Substitutions at a nanobody interface with a Pirellulales protein

A leucine on a strand of the target lies beneath side chains from both CDR1 and CDR2 of the starting nanobody. The target is a carboxypeptidase regulatory-like domain-containing protein from Pirellulales, possibly a single domain of it. All structures and binding outcomes here are predictions from modelled interfaces, not measurements.

Target sequence: MTSRFACCVALLAAIGCGSGTSGPATYPVTGVVTLAGAPVEGAILQFTPASPDLGIAGAQATTRPDGTFDVKIELDMGKTSKQGLPPGEYKVAVTKLELAPGQTTLTKPPQNVLPPQYATTDSSPLTITVKADGENRFDFPLAK

Starting nanobody: EVQLVESGGGLVQAGGSLRLSCVASGIKYFLYFMAWYRQPPGNERDWVATILADLKFYADSVKGRFTVSRDNAKNTLYLQMNSLEPEDTATYYCWDHHSGIWGQGTLVTVSS

Backbone model:
């Protein structure tokens, strides 16, 4: 049983972890965002390493209609991407921008509709620890 | 301390193009949530464009002519301005949501 699941771990070798093309080894990261119990669609999550030793600058995810997300790191200024995150600690910010209601001509910036404490990785209380040897599912029940 | 420095402004004829840069220094984070504003002479500061992660938003007055982008490796925000019109004459400012800091601005003058 463990040997068959260990064959699934061969993903790290099959990822072609050449530093020039794919970056560090990553592991799937998923979860769900809710606000007062309701799923949040179209939110943007930013994952910022707690330490520069992680070898990436950051990663992001967008929530689906049921509030779920999966994470990818962006490489080459967004020209390429890779699923998941390297193991380590991350600060998490969550933002959802909406256009101002009632405008016929868009002249004002979109506004964040989520609680402001989650808006930056410095202000947000959200953190995760990604591990190579387990499931990385992190649910974010945001409070009003 | 966070500093934002705009550059790339200048005098250009109508129909021309310019690329503005906003270089951030003193930051310990990625430039995730950024914007461009402009202040025409004698007027209030107007919103131009916003970038949040992969999402890009534009004021209707510049949509289709201006493109915002970011190079995280260089901590730099860009504004590519094409098909410039005299009404685009303004001092252009970058703004960083995380720090709340504004740059000092770069002047763009579009002559007819």
């Amino acid at each position: 049983m463990t040997s068959r699941f260990a064959c699934c771990v061969a993903l790290l070798a099959a990822i072609g972890c050449g530093s020039g093309t794919s970056g560090p080894a990553t592991y799937p990261v998923t979860g769900v965002v809710t606000l007062a119990g309701a799923p949040v669609e179209g939110a943007i999550l930013q994952f910022t390493p707690a330490s520069p030793d992680l070898g990436i600058a950051g990663a992001q995810a967008t929530t689906r209609p049921d509030g779920t997300f999966d994470v990818k790191i962006e490489l080459d200024m967004g020209k390429t991407s890779k699923q998941g995150l390297p193991p380590g600690e991350y600060k998490v910010a969550v933002t959802k921008l909406e256009l101002a209601p009632g405008q016929t001509t868009l002249t004002k910036p979109p506004q964040n509709v989520l609680p402001p404490q989650y808006a930056t990785t410095d202000s947000s209380p959200l953190t995760i620890t990604v591990k190579a040897d387990g499931e990385n599912r992190f649910d974010f029940p945001l409070a009003k | 301390e966070v500093q934002l420095v705009e550059s790339g402004g200048g005098l250009v004829q109508a129909g021309g193009s310019l690329r503005l840069s906003c270089v951030a220094s003193g930051i310990k984070y990625f430039l995730y949530f950024m914007a461009w504003y402009r202040q025409p002479p004698g007027n209030e500061r107007d919103w131009v464009a916003t970038i949040l992660a992969d999402l890009k938003f534009y004021a209707d007055s510049v949509k289709g002519r201006f493109t915002v982008s970011r190079d995280n490796a260089k901590n730099t925000l860009y504004l590519q301005m094409n098909s410039l019109e005299p009404e685009d004459t303004a001092t252009y400012y970058c703004w960083d949501h995380h720090s709340g800091i504004w740059g000092q601005g770069t002047l763009v003058t579009v002559s007819s």

Numbering is sequential along each chain and follows no antibody scheme. Every substitution is made in the binder, and each trial is compared with the parent sequence, the best design up to that point.

The first trial is Y32F+L52I+A53R. In CDR1, Tyr32 rests on target Gln46; in CDR2, Leu52 covers target Ile44, Thr95 and Leu97, while Ala53 grazes target Ile44 and Gln60. Relative to the parent sequence, predicted affinity is greatly lowered. The variant cannot be placed reliably on the target, so its contacts offer no explanation, although arginine may be too large for position 53.

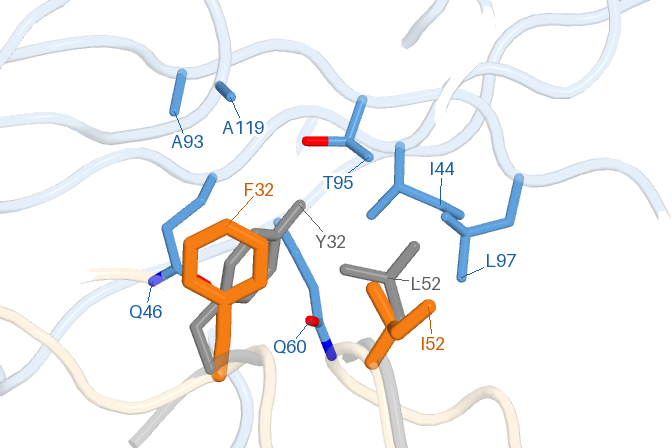
Y32F and L52I laid onto the parent pose near target Ile44, Gln46, Thr95 and Leu97, with old side chains gray, new ones orange and target residues blue. The close-ups each come from a single predicted structure, whose polar contacts are dashed; some don't hold up in repeat predictions, and the text doesn't count them.

F33W+T50I alters Phe33 of CDR1, which lies against target Leu97, and Thr50 of CDR2, which meets target Pro110. Taken together, the pair appears to disfavor binding in the model. Trp33 extends to target Thr95 as well, and Ile50 keeps the proline contact. With both contacts retained, the cause of the decline is unclear.

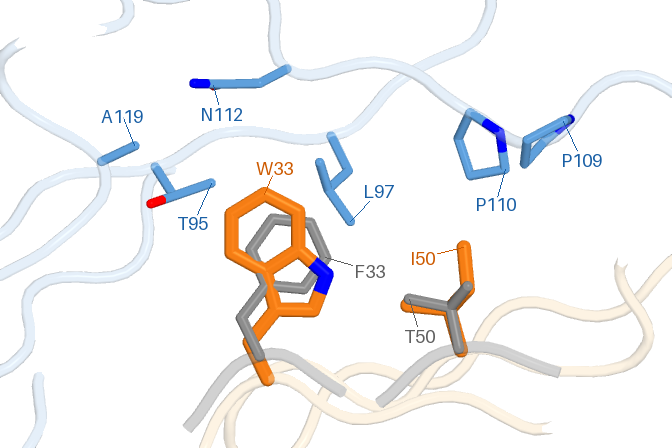
F33W and T50I beside target Thr95, Leu97 and Pro110.

F30S replaces a CDR1 phenylalanine that leans on Ala57 in a target loop. The predicted consequence is greatly strengthened binding. Ser30 hydrogen bonds to target Gln46, and binder His97 in CDR3 now reaches target Ala119. A small polar side chain probably fits this junction of loop and strand better than a bulky ring. F30S enters the parent sequence.

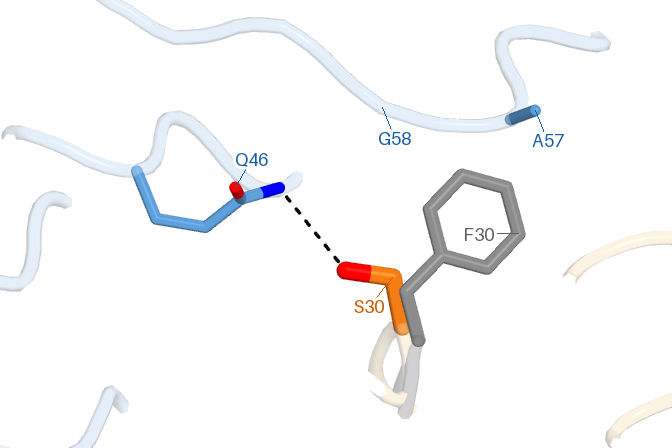
F30S with target Gln46, Ala57 and Gly58.

In F33Y+A53G+H98D, the original Phe33 contacts target Leu97 and Ala53 contacts target Gln60. His98 of CDR3 lies along target Thr120, Thr121 and Asp122, hydrogen bonding to the last. The variant is predicted to be less able to bind. Tyr33 holds its contact, but Gly53 only brushes Gln60, Asp98 retains just Thr120, and binder Phe57 loses target Leu99. The thinner interface may explain the result, though no substitution is isolated.

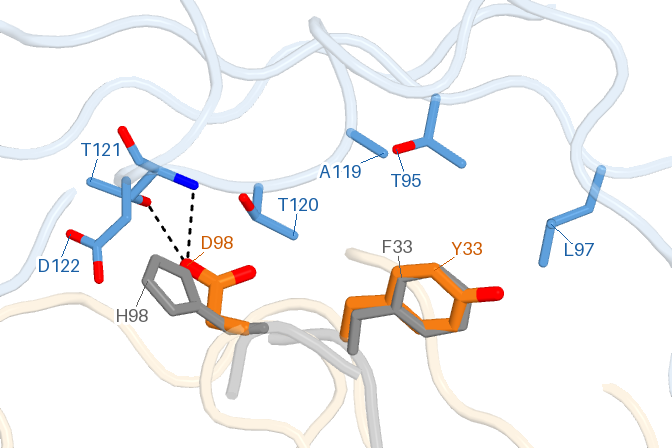
H98D and F33Y near target Leu97, Thr120, Thr121 and Asp122.

L55K puts a charge in place of a CDR2 leucine that rests on target Ile44. Its computed effect is strongly unfavorable. Lys55 still meets Ile44, but binder Thr50 loses target Pro110 and binder His98 loses target Thr120. In this background, the lysine seems to disturb how the rest of the binder sits.

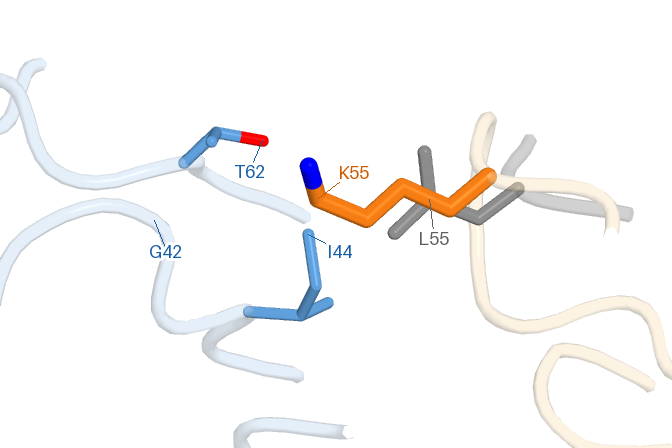
L55K beside target Gly42, Ile44 and Thr62.

L52Y+H97G changes the leucine over target Ile44, Thr95 and Leu97, along with the histidine against target Ala119. The model suggests that this variant probably binds far worse. No dependable pose emerges. Crowding by the tyrosine and loss of the histidine contact are both plausible causes, and the trial cannot separate them.

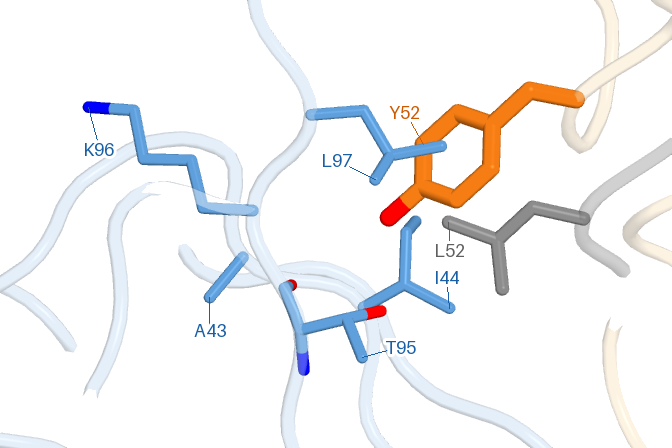
L52Y with target Ile44, Thr95 and Leu97.

Consider Y32V+L52N+A53G. Tyr32 touches target Gln46 and hydrogen bonds to the backbone of target Ala119, Leu52 spans target Ile44, Thr95 and Leu97, and Ala53 meets target Gln60. Predicted affinity is raised. Val32 stays on Gln46 and Gly53 makes only glancing contact, while Asn52 keeps Ile44 and Leu97 and hydrogen bonds to Thr95. Binder Asp54 gains a salt bridge to target Lys72, although binder Trp47 loses target Leu106. Asparagine may suit a hydroxyl flanked by hydrophobic residues, but the credit belongs to the set, and all three substitutions are carried forward.

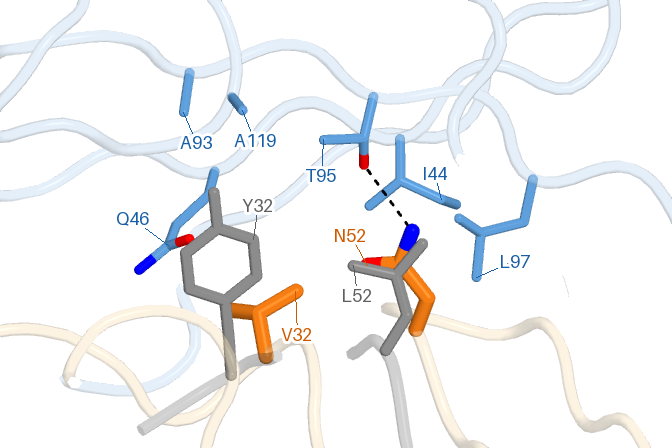
L52N and Y32V near target Ile44, Gln46, Thr95 and Leu97.

The next trial is L55K+H98D. Leu55 still lies on target Ile44, and His98 now touches target Thr120 and Asp122 and hydrogen bonds to target Thr121. As a pair, these substitutions appear to favor binding in the model. Lys55 keeps Ile44, and Asp98 hydrogen bonds to target Gln46 and to both the side chain and backbone of Thr121. Binder Val32 gains target Gly58 and Gln60, and binder Ser30 pairs backbone to backbone with Gly58, while the Asp54 salt bridge disappears. The carboxylate plausibly benefits from the neutral hydrogen bond donors around it. Each substitution appeared earlier in a poorer variant, so their value seems to depend on context. Both join the parent sequence.

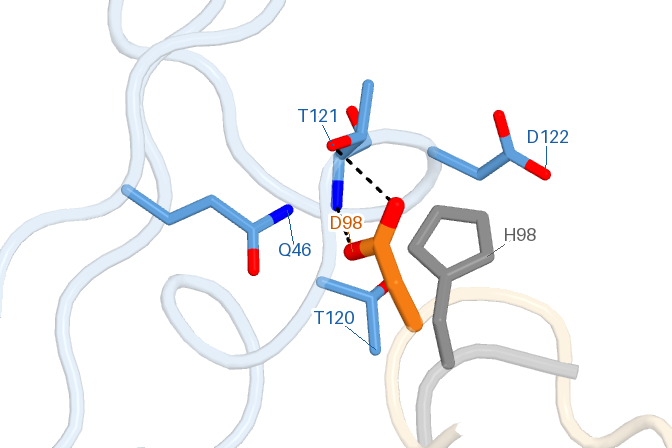
H98D with target Gln46, Thr120, Thr121 and Asp122.

S30I+N52S alters the serine paired with the backbone of target Gly58 and the asparagine bonded to target Thr95. The expected consequence is weakened binding. Ile30 shifts its backbone bond to target Ala57, and Ser52 scarcely reaches target Ile44, Thr95 or Leu97. Binder framework Arg70 also loses its salt bridge to target Glu74. Serine may be too short at position 52, and isoleucine may reintroduce unhelpful bulk at position 30.

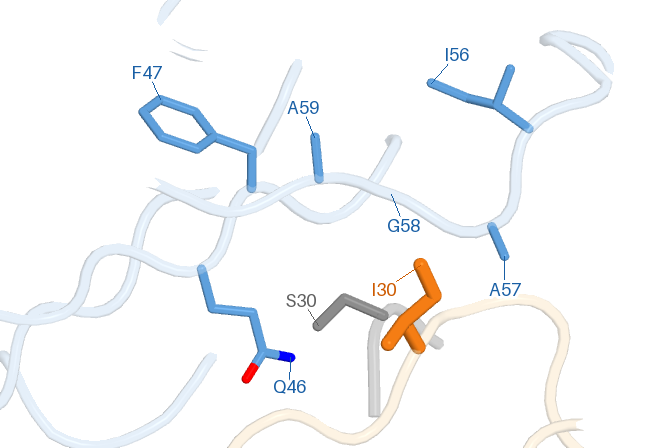
S30I beside target Gln46, Ala57 and Gly58.

N52Y+G53D+Y58K lies wholly in CDR2. Asn52 sits on target Ile44 and Leu97 and bonds to target Thr95, Gly53 skims target Ile44 and Gln60, and Tyr58 grazes target Leu106. The variant is predicted to be much less able to bind. Tyr52 hydrogen bonds to Thr95, Asp53 does so to Gln60, and Lys58 remains peripheral. However, the pose shifts, with binder Ser30 and Val32 leaving target Gly58 and binder Phe33 leaving Thr95. The larger residues probably make their bonds at the expense of the overall fit.

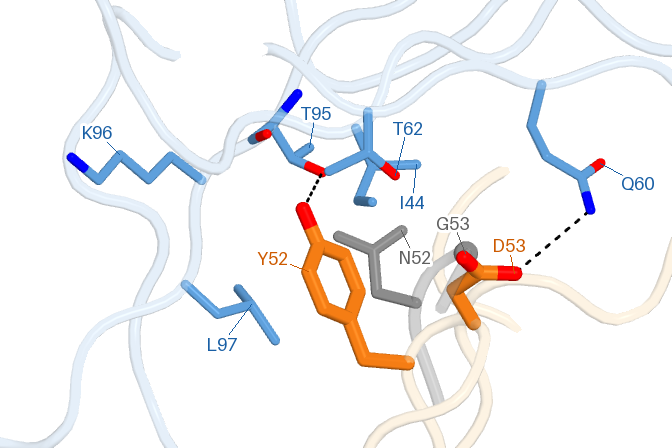
N52Y and G53D near target Ile44, Gln60, Thr95 and Leu97.

F57W enlarges the CDR2 ring that covers target Leu97, Leu99 and Pro110. The computed effect is neutral. Trp57 covers the same residues, suggesting that this hydrophobic patch accepts either ring and gains little from the larger one. The parent sequence keeps phenylalanine.

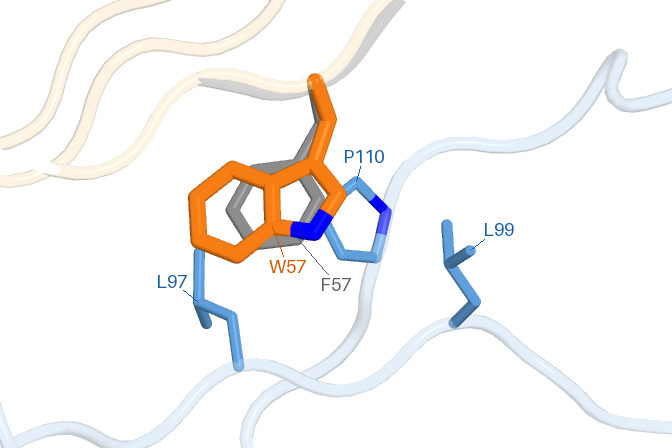
F57W against target Leu97, Leu99 and Pro110.

K28A shortens a CDR1 lysine that touches target Gly55. In the model, the variant probably binds about equally well. Ala28 meets target Pro52 instead. The lysine has no charged partner, which may explain why it is dispensable, and the parent sequence stands.

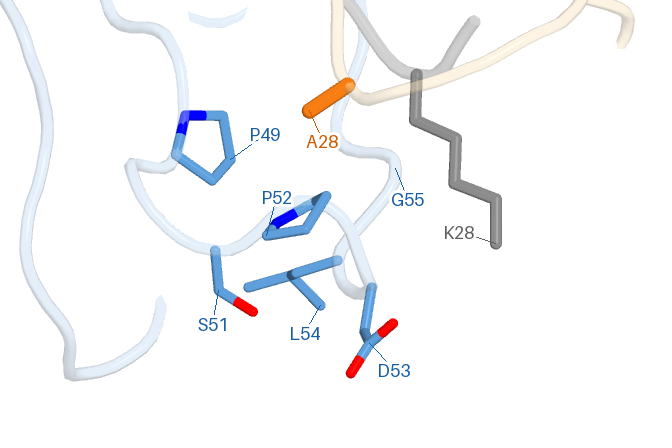
K28A beside the target loop containing Pro52 and Gly55.

Consider F57V+H97W, which changes the ring over target Leu97, Leu99 and Pro110 and the histidine on target Ala119. Predicted affinity is sharply lowered. Trp97 adds target Asn112 and a hydrogen bond to the Ala119 backbone, but Val57 leaves the hydrophobic patch and only brushes target Leu106. Binder Asp54 loses target Thr62 and, despite a salt bridge to target Lys72, approaches the like charge of target Glu74. Uncovering the patch is a likely cost, though the tryptophan may contribute.

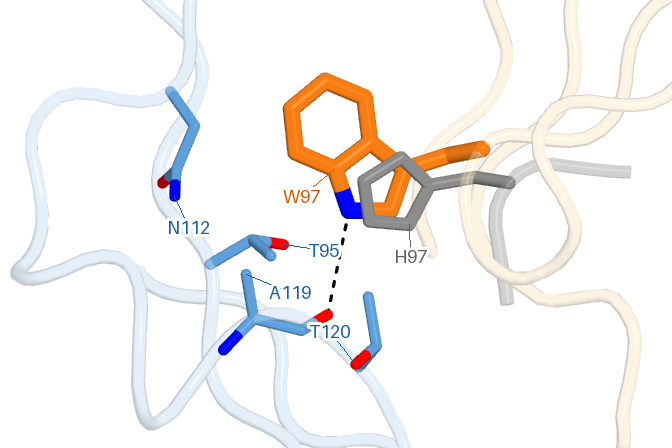
H97W with target Asn112, Ala119 and Thr120.

F33Y+D98Q modifies the ring on target Thr95 and Leu97 and the aspartate bonded to target Gln46 and Thr121. Together, the substitutions appear neutral for predicted binding. Tyr33 keeps both contacts, and Gln98 preserves the bonds to Thr121 while losing Gln46. Hydrogen bonding may therefore matter more than charge at position 98. Neither substitution is retained.

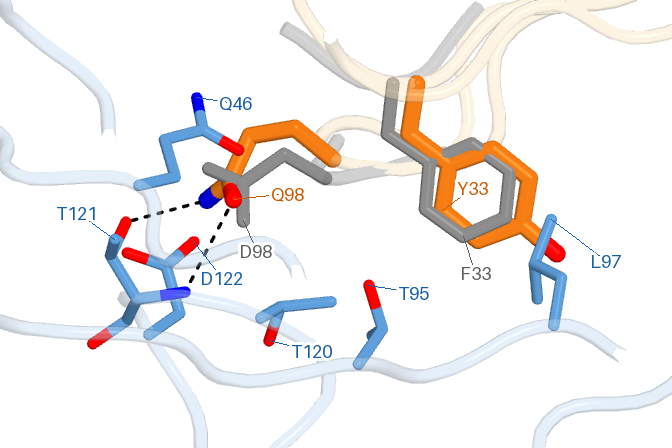
D98Q and F33Y near target Gln46, Thr95, Leu97 and Thr121.

G53K+H97I replaces the glycine that skims target Ile44 and Gln60 and the histidine against target Ala119. The predicted consequence is severely weakened binding. Lys53 presses on Ile44, Gln60 and target Ala61, whereas Ile97 finds no stable partner. Binder Ser30 and Val32 lose target Gly58, and binder Asp54 loses its hydrogen bond to target Thr62. The lysine may wedge the surfaces apart, but its effect cannot be separated from removal of the histidine.

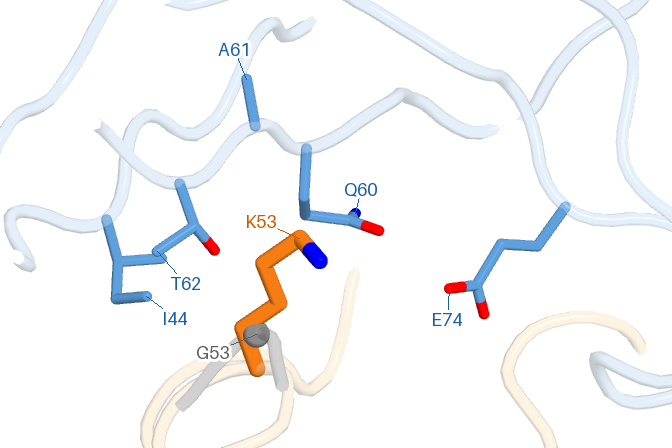
G53K beside target Ile44, Gln60, Ala61 and Thr62.

The best design overall comes from the eighth trial and carries F30S+Y32V+L52N+A53G+L55K+H98D. It is predicted to bind far better than the starting nanobody, through a confidently modelled interface.

Final nanobody: EVQLVESGGGLVQAGGSLRLSCVASGIKYSLVFMAWYRQPPGNERDWVATINGDKKFYADSVKGRFTVSRDNAKNTLYLQMNSLEPEDTATYYCWDHDSGIWGQGTLVTVSS

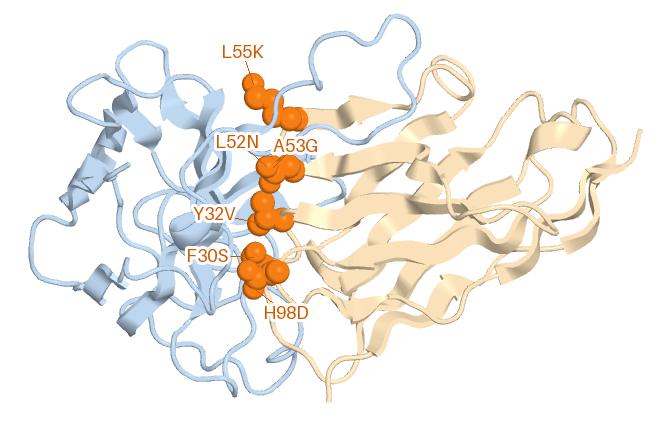
The final complex, with the target pale blue, the binder pale orange and side chains that differ from the start as orange spheres.

For this target, the predictions favor aromatic cover of the hydrophobic surface, with compact or polar residues around it. Binder position 57 suits phenylalanine or tryptophan over target Leu97, Leu99 and Pro110, and position 33 suits phenylalanine or tyrosine over target Thr95 and Leu97. The binder framework also contributes, with Trp47 along target Thr107 to Pro110, Asp60 bonded to the backbone of target Leu106 and Arg70 paired with target Glu74, although these positions are not varied.

Serine at binder position 30, beside target Gly58, is the clearest individual gain. The predictions also favor valine at 32, asparagine at 52 facing target Thr95, and glycine at 53, as a group. Position 98 accepts aspartate or glutamine bonded to target Thr121, and histidine at 97 is worth keeping against target Ala119. Lysine at 55 is supported only alongside the other retained substitutions. The features to avoid, mostly inferred from combined substitutions, are hydrophobic bulk at 30, tyrosine at 52, larger charged residues at 53 and a small side chain at 57.